# Side-chain substitutions in a minibinder for an Rrf2 family regulator

The target is an Rrf2 family transcriptional regulator from an Actinomycetota bacterium.

Target sequence: MERLSGMWGTSKSRWAVHLTRQSDYGVRAVLHLANLTYGDVVQTREIAAQESIPAKYLPSIIRTLARAGLIRTMRGNQGGVTLARPPEEINLREVIEAIEGPIVLVQCMKGPSQCAHEDDCTFLPVCEDIQGMMVSQLESTTFADLASGVDVKTRDAVKSASPGRKRSPRTVGRGGGSQLGPVT

Starting binder sequence: GQEEVLAELDALAAGLSPAARRVYEGFRDQFRENTKKYSPEQRRIMNELFRETMLPFLRLYRSLSQ

This is the structural model for those sequences.
Amino acid sequence: MERLSGMWGTSKSRWAVHLTRQSDYGVRAVLHLANLTYGDVVQTREIAAQESIPAKYLPSIIRTLARAGLIRTMRGNQGGVTLARPPEEINLREVIEAIEGPIVLVQCMKGPSQCAHEDDCTFLPVCEDIQGMMVSQLESTTFADLASGVDVKTRDAVKSASPGRKRSPRTVGRGGGSQLGPVT
Amino acid sequence: GQEEVLAELDALAAGLSPAARRVYEGFRDQFRENTKKYSPEQRRIMNELFRETMLPFLRLYRSLSQ
């Protein structure tokens, strides 16, 4: 494994798409939105809590996804995030590349000078095949596909969200505090 | 060999959602087909490279299935 990386003088860090934790969190965030009714707006904090994404990472990921045109952000009391396009129009490659940059398996695939310098240029077609398979599969995988097992929680949330889903829960905590306030 | 690599990856894929497992299985099946056109020496490298390429994706897909 490590010997293969070092053999070609490529970056020691990666053999595949650079899938950091930011990619994981970004894909989870988009999938969360894809599991909702299209057009639903949710708060960034709610996504972080429900998807177990550390709150300190999600804001920058949201900005990155918004710049790529994959989600939209809205300000104000009714603000939050929503998908910018239907989930069947968003593929996995788009989200990963927005976060990690262009998909390049190994640096030796960038130029003939890498292959012309190496005695074993016979492996470049193998690397190109693997990269091609990876890119093709990411492009063909939409967030509608990933959400194809949409569970009843999305449907139940719509049914139970009839009235008062906004601020009603918060009155409970403040109500207790106002009890103390008035008593003086 | 290839059989060992694919057995390892298949075991990691067993915990995925049905949708994510189908994506992995598409990769695996295409990889098996594509290896047939290469020499035994190229296939050894191809097996190792496929493993290193797929491990990050399987970790991603597993986290989505949690």

All structures and outcomes described here are model predictions rather than experimental measurements.

## Contacts around target Met133 and Leu19

Trial 1 makes Phe27→Tyr + Leu60→Val on the binder, and predicted binding falls sharply from that of the starting design, which remains the current lead. Tyr27 keeps the packing against target Met133, Met134 and Gln137 and adds a hydrogen bond to the Met134 backbone. The smaller Val60 still meets target Asp24 and Val27. However, the pose shifts and binder Thr53 leaves target Ile130. Either substitution could be responsible.

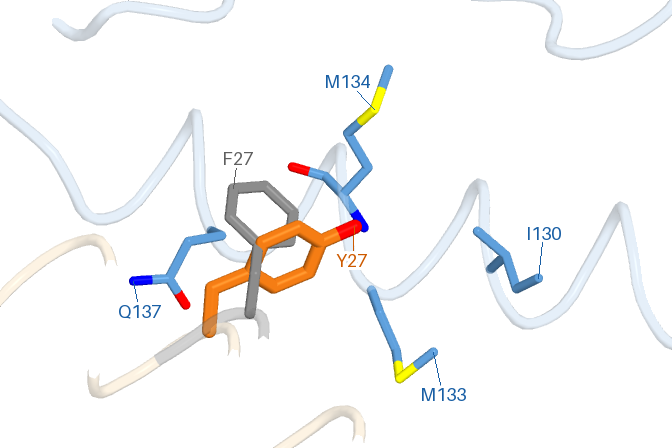
Phe27→Tyr beside target Met133, Met134 and Gln137, with the old side chain gray, the new one orange and target residues blue. These views use one predicted model apiece and draw its polar contacts as dashes; only those that persist from model to model count as bonds in the text.

In trial 2, the predicted affinity with Pro56→Lys trails that of the current lead. Both side chains in helix 3 rest on target Leu19, but the binder moves. Its Arg59 gains a salt bridge to target Asp24, while its Thr53 and Tyr61 lose target Ile130 and Leu92. The lost packing may outweigh the gains.

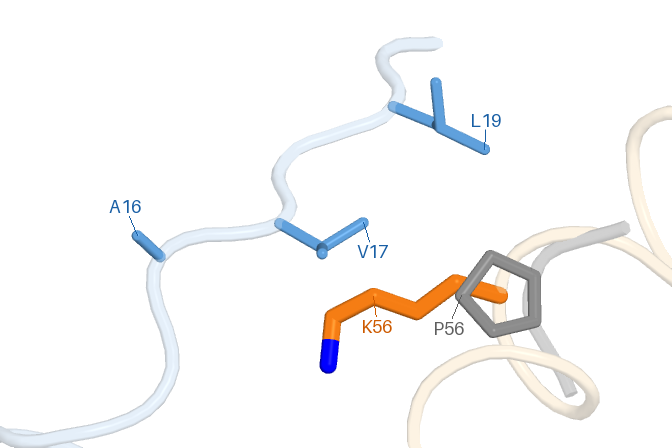
Pro56→Lys with target Ala16, Val17 and Leu19.

In trial 3, Phe57→Leu + Tyr61→Phe likely makes a tighter binder, and both substitutions are carried forward. Of the target residues that Phe57 touches (Val17, Leu19, Met134 and Leu138), Leu57 keeps only Leu19. Phe61 stays on target Leu92, where shedding a hydroxyl may suit the nonpolar surface. The reduced contacts do not themselves explain the gain.

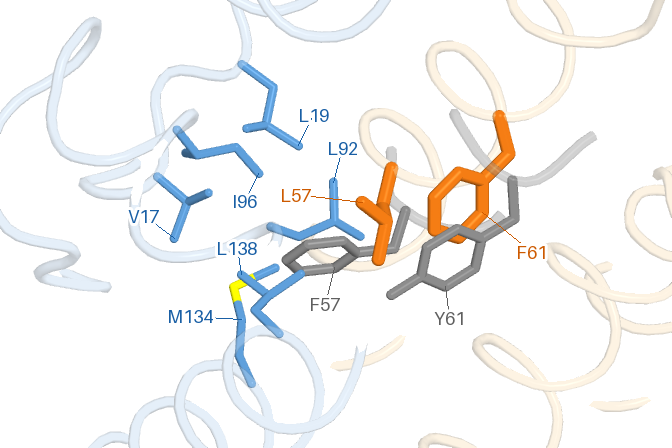
Phe57→Leu + Tyr61→Phe among target Val17, Leu19, Leu92, Met134 and Leu138.

The Phe31→Asn variant of trial 4 has a lower estimated affinity than the current lead. This helix 2 position contacts target Met133 before and after, but a small polar amide probably covers the methionine less well than an aromatic ring does.

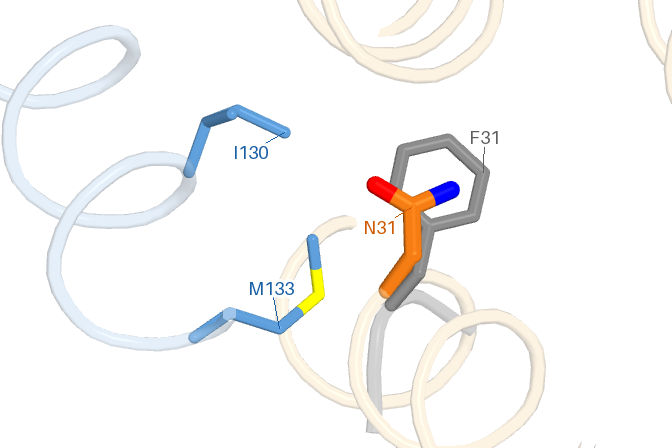
Phe31→Asn next to target Ile130 and Met133.

## Helix 2 and the two ends of helix 3

After Gly26→Thr + Ser63→Arg in trial 5, the binder is predicted to hold the target more loosely than the current lead does. Thr26 packs against target Gln137, which glycine only grazes. Arg63 replaces serine's hydrogen bond to target Asp24 with a salt bridge, but also brings positive charge close to target Arg28. Repulsion may offset the new bridge.

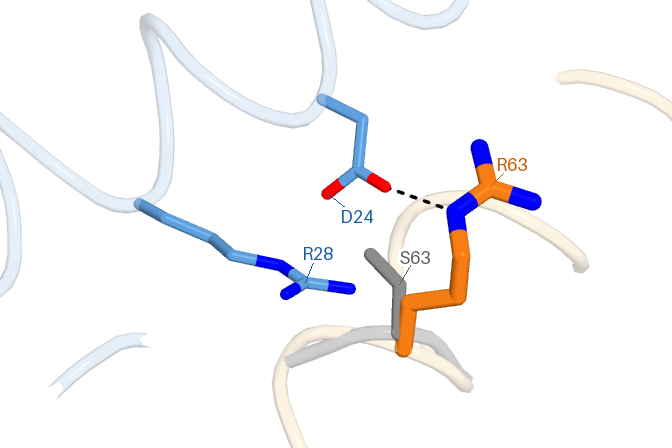
Ser63→Arg near target Asp24 and Arg28.

Trial 6 makes Ala19→Phe + Gly26→Ser, and computed binding is essentially level with the current lead, which is retained. Phe19 extends alanine's contact with target Leu146 to Thr141, Asp145 and Gly149, and Ser26 hydrogen-bonds to target Gln137. Binder Val23 meanwhile loses target Thr141, so the extra contacts may partly replace existing ones.

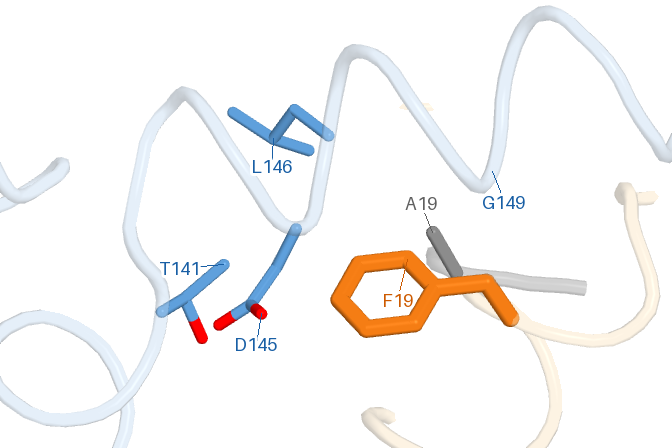
Ala19→Phe with target Thr141, Asp145, Leu146 and Gly149.

In trial 7, the modelled affinity conferred by Ile45→Phe exceeds that of the current lead, and the substitution is kept. Isoleucine, early in helix 3, packs on target Phe123, whereas phenylalanine also reaches Val126 and Cys127. Binder Thr53 regains target Ile130 as well. The larger ring appears to fill this hydrophobic patch more completely.

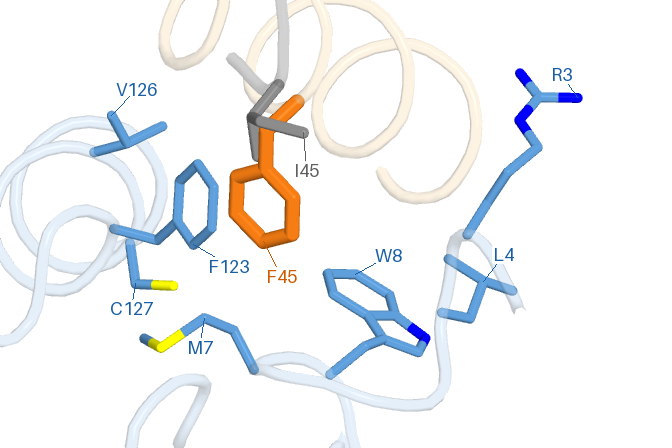
Ile45→Phe with target Met7, Phe123, Val126 and Cys127.

In trial 8, Gly26→Tyr + Ser63→Asp likely makes a much looser binder than the current lead. Tyr26 packs on target Gln137. Ser63 only brushes the target in the current lead, but Asp63 puts negative charge near target Asp24. The pose shifts, and binder Phe50 loses target Ile130. Repulsion is a plausible cause, although the bulky tyrosine may contribute.

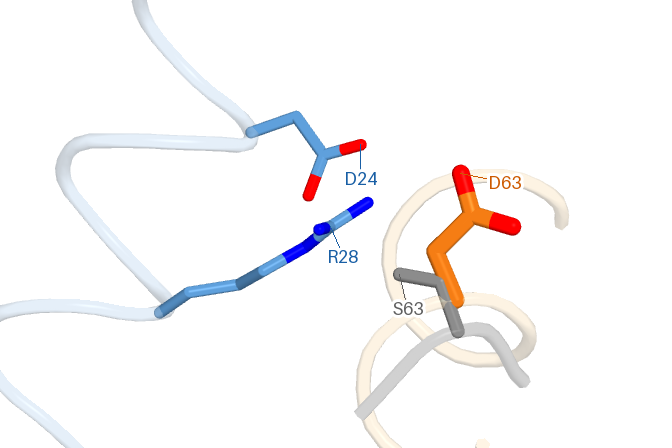
Ser63→Asp near target Asp24 and Arg28.

The Phe27→Met + Leu64→Ile variant of trial 9 has a higher estimated affinity than the current lead and replaces it. Met27 keeps target Met134 and Gln137 while exchanging Met133 for Leu138, perhaps because a flexible chain fits where a rigid ring cannot. Ile64, like leucine, lies against target Val27, Arg28 and Leu31. Neither substitution is tested alone, so the credit cannot be assigned.

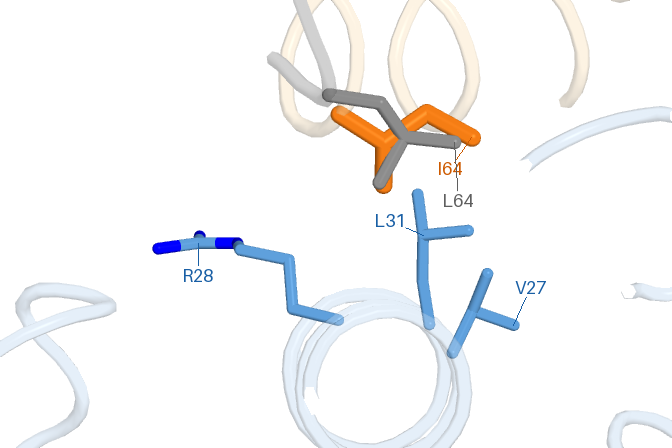
Leu64→Ile against target Val27, Arg28 and Leu31.

After Asn34→His + Leu60→His in trial 10, the binder is expected to grip less tightly than the current lead. His34 keeps target Met133 and adds a hydrogen bond to Asp129. His60 keeps target Asp24 and Val27 but loses Ser23. Elsewhere, binder Phe31 leaves target Met133, and binder Arg59 loses its bonds to target Asp24 and the Leu19 backbone. The histidines may be disturbing their neighbours.

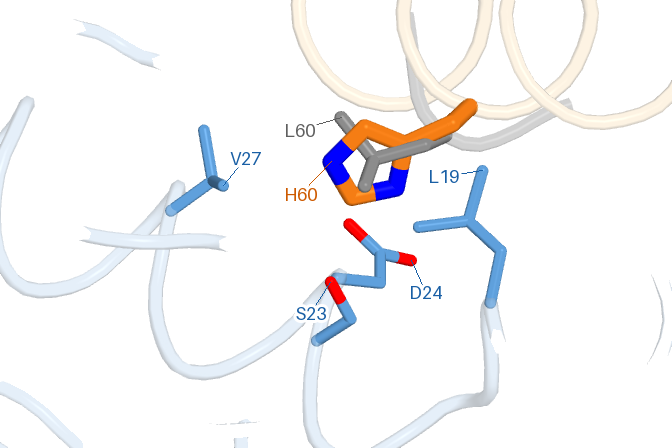
Leu60→His with target Leu19, Ser23, Asp24 and Val27.

## Contacts near target Leu146 and Leu138

Trial 11 makes Pro18→Glu + Ala19→Gly, and predicted binding is about unchanged, so the current lead stands. Pro18 only skims target Gly149, and Glu18 finds no stable partner. Gly19 gives up most of alanine's contact with target Leu146. Together with trial 6, this suggests that the start of helix 2 contributes little.

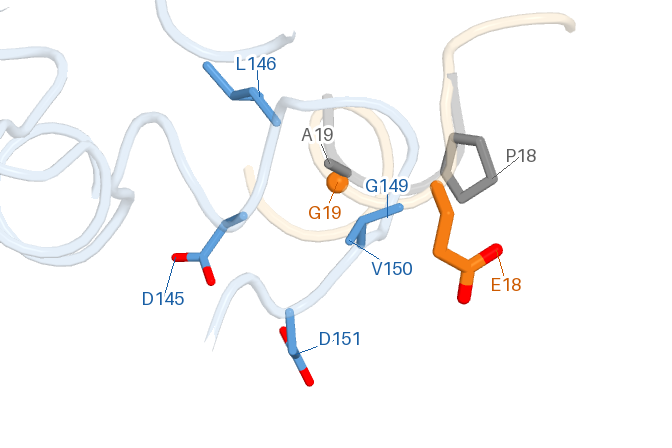
Pro18→Glu + Ala19→Gly near target Asp145, Leu146, Gly149 and Asp151.

In trial 12, the computed affinity with Pro18→Phe + Leu57→Gln falls far short of the current lead's. Phe18 remains at the margin, near target Gly149 and Asp151. Leu57 by now packs on target Met134 and Leu138, whereas Gln57 makes only glancing contact with Leu19 and Leu138. Binder Arg59 again loses its polar bonds. A polar amide in this hydrophobic site is the likelier cause.

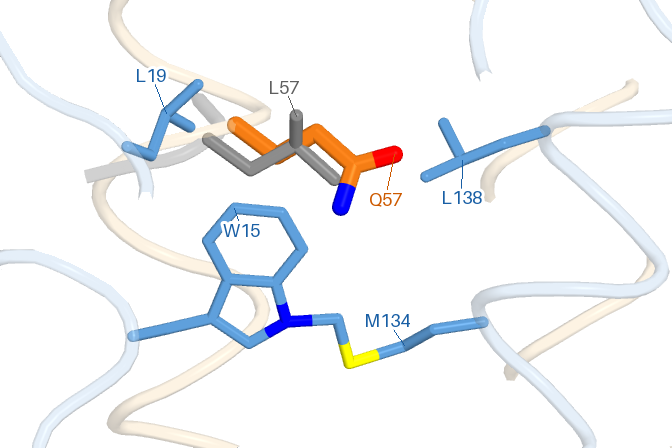
Leu57→Gln among target Trp15, Leu19, Met134 and Leu138.

## The binder loop and helix 3

In trial 13, Gln42→His + Phe61→Asn likely makes a far looser binder than the current lead. His42 preserves the packing on target Thr122, Phe123 and Val126 and still hydrogen-bonds to Thr122. Asn61 loses target Leu92 and only brushes Leu146. The pose shifts, and binder Tyr38 parts from target Pro125. Losing the ring at position 61 seems the more damaging change, though it is not isolated.

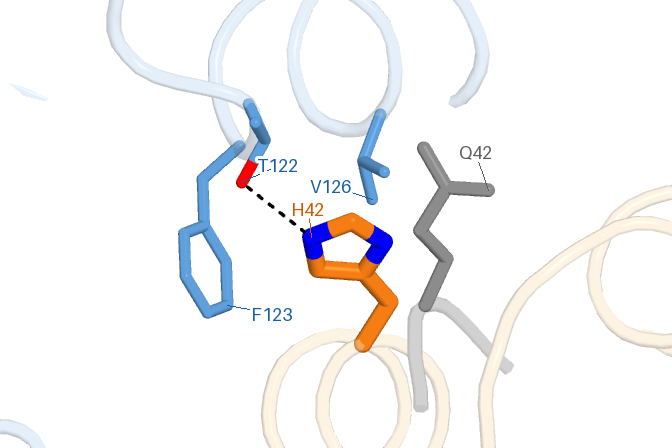
Gln42→His with target Thr122, Phe123 and Val126.

The Gly26→His + Thr53→Met variant of trial 14 has an estimated affinity close to that of the current lead and is not adopted. His26, like glycine, scarcely meets target Gln137. Met53 extends threonine's contact with target Ile130 to Leu105 and Met134. The binder shifts, however, and its Asn34 and Tyr38 lose target Met133 and Pro125, which may cancel the added packing.

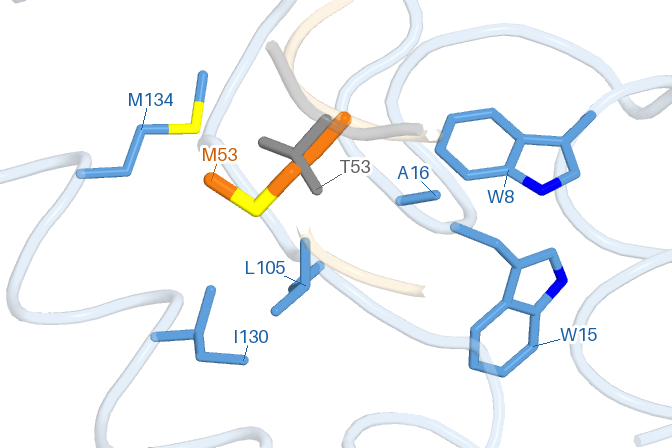
Thr53→Met among target Leu105, Ile130 and Met134.

After Tyr38→Met + Leu57→Asn in trial 15, the binder is predicted to hold the target far more loosely than the current lead does. No reliable bound structure emerges, so the new contacts are unknown. In the current lead, loop residue Tyr38 packs on target Pro125 and Val126 and hydrogen-bonds to Asp129 and the Pro125 backbone. Methionine lacks its ring and hydroxyl, and Asn57 again puts an amide at a hydrophobic position.

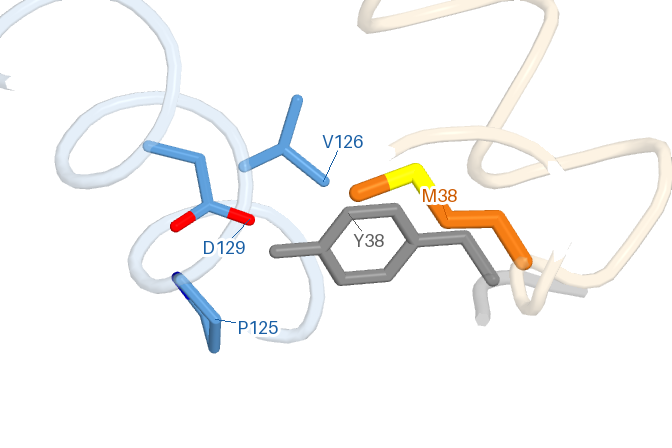
Tyr38→Met, overlaid on the earlier design's pose, with target Pro125, Val126 and Asp129.

## The complete interface

The best design is that of trial 9, carrying Phe27→Met + Ile45→Phe + Phe57→Leu + Tyr61→Phe + Leu64→Ile. Its interface is modelled with confidence, and its predicted binding is far stronger than that of the starting design.

Final binder sequence: GQEEVLAELDALAAGLSPAARRVYEGMRDQFRENTKKYSPEQRRFMNELFRETMLPLLRLFRSISQ

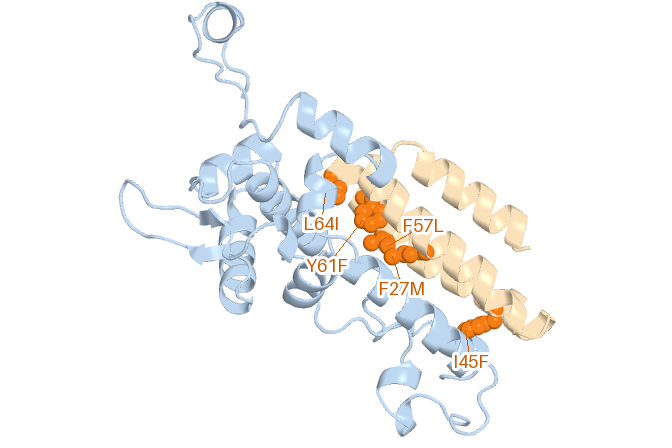
The final complex, with the target pale blue, the binder pale orange and the side chains that differ from the start as orange spheres.

The predictions favor a mostly hydrophobic binding face. The clearest evidence is for aromatic side chains at binder position 45, against target Phe123, Val126 and Cys127, and at position 31, against target Met133. Paired substitutions support Met27 and Leu57 on target Met134 and Leu138, Phe61 on target Leu92, and the branched Leu60 and Ile64 around target Val27. The best design also keeps binder Pro56 on target Leu19, Tyr38 and Lys37 bonded to target Asp129, and Arg59 paired with target Asp24.

The predictions disfavor polar amides at binder positions 31, 57 and 61 and lysine at 56. They also disfavor either charge at 63, which faces both target Asp24 and Arg28, although the evidence for 57, 61 and 63 comes from paired substitutions. Added contacts at binder positions 19, 26 and 53 bring no predicted gain in the combinations tried, and a new hydrogen bond or salt bridge appears to be worth little when established packing is lost with it.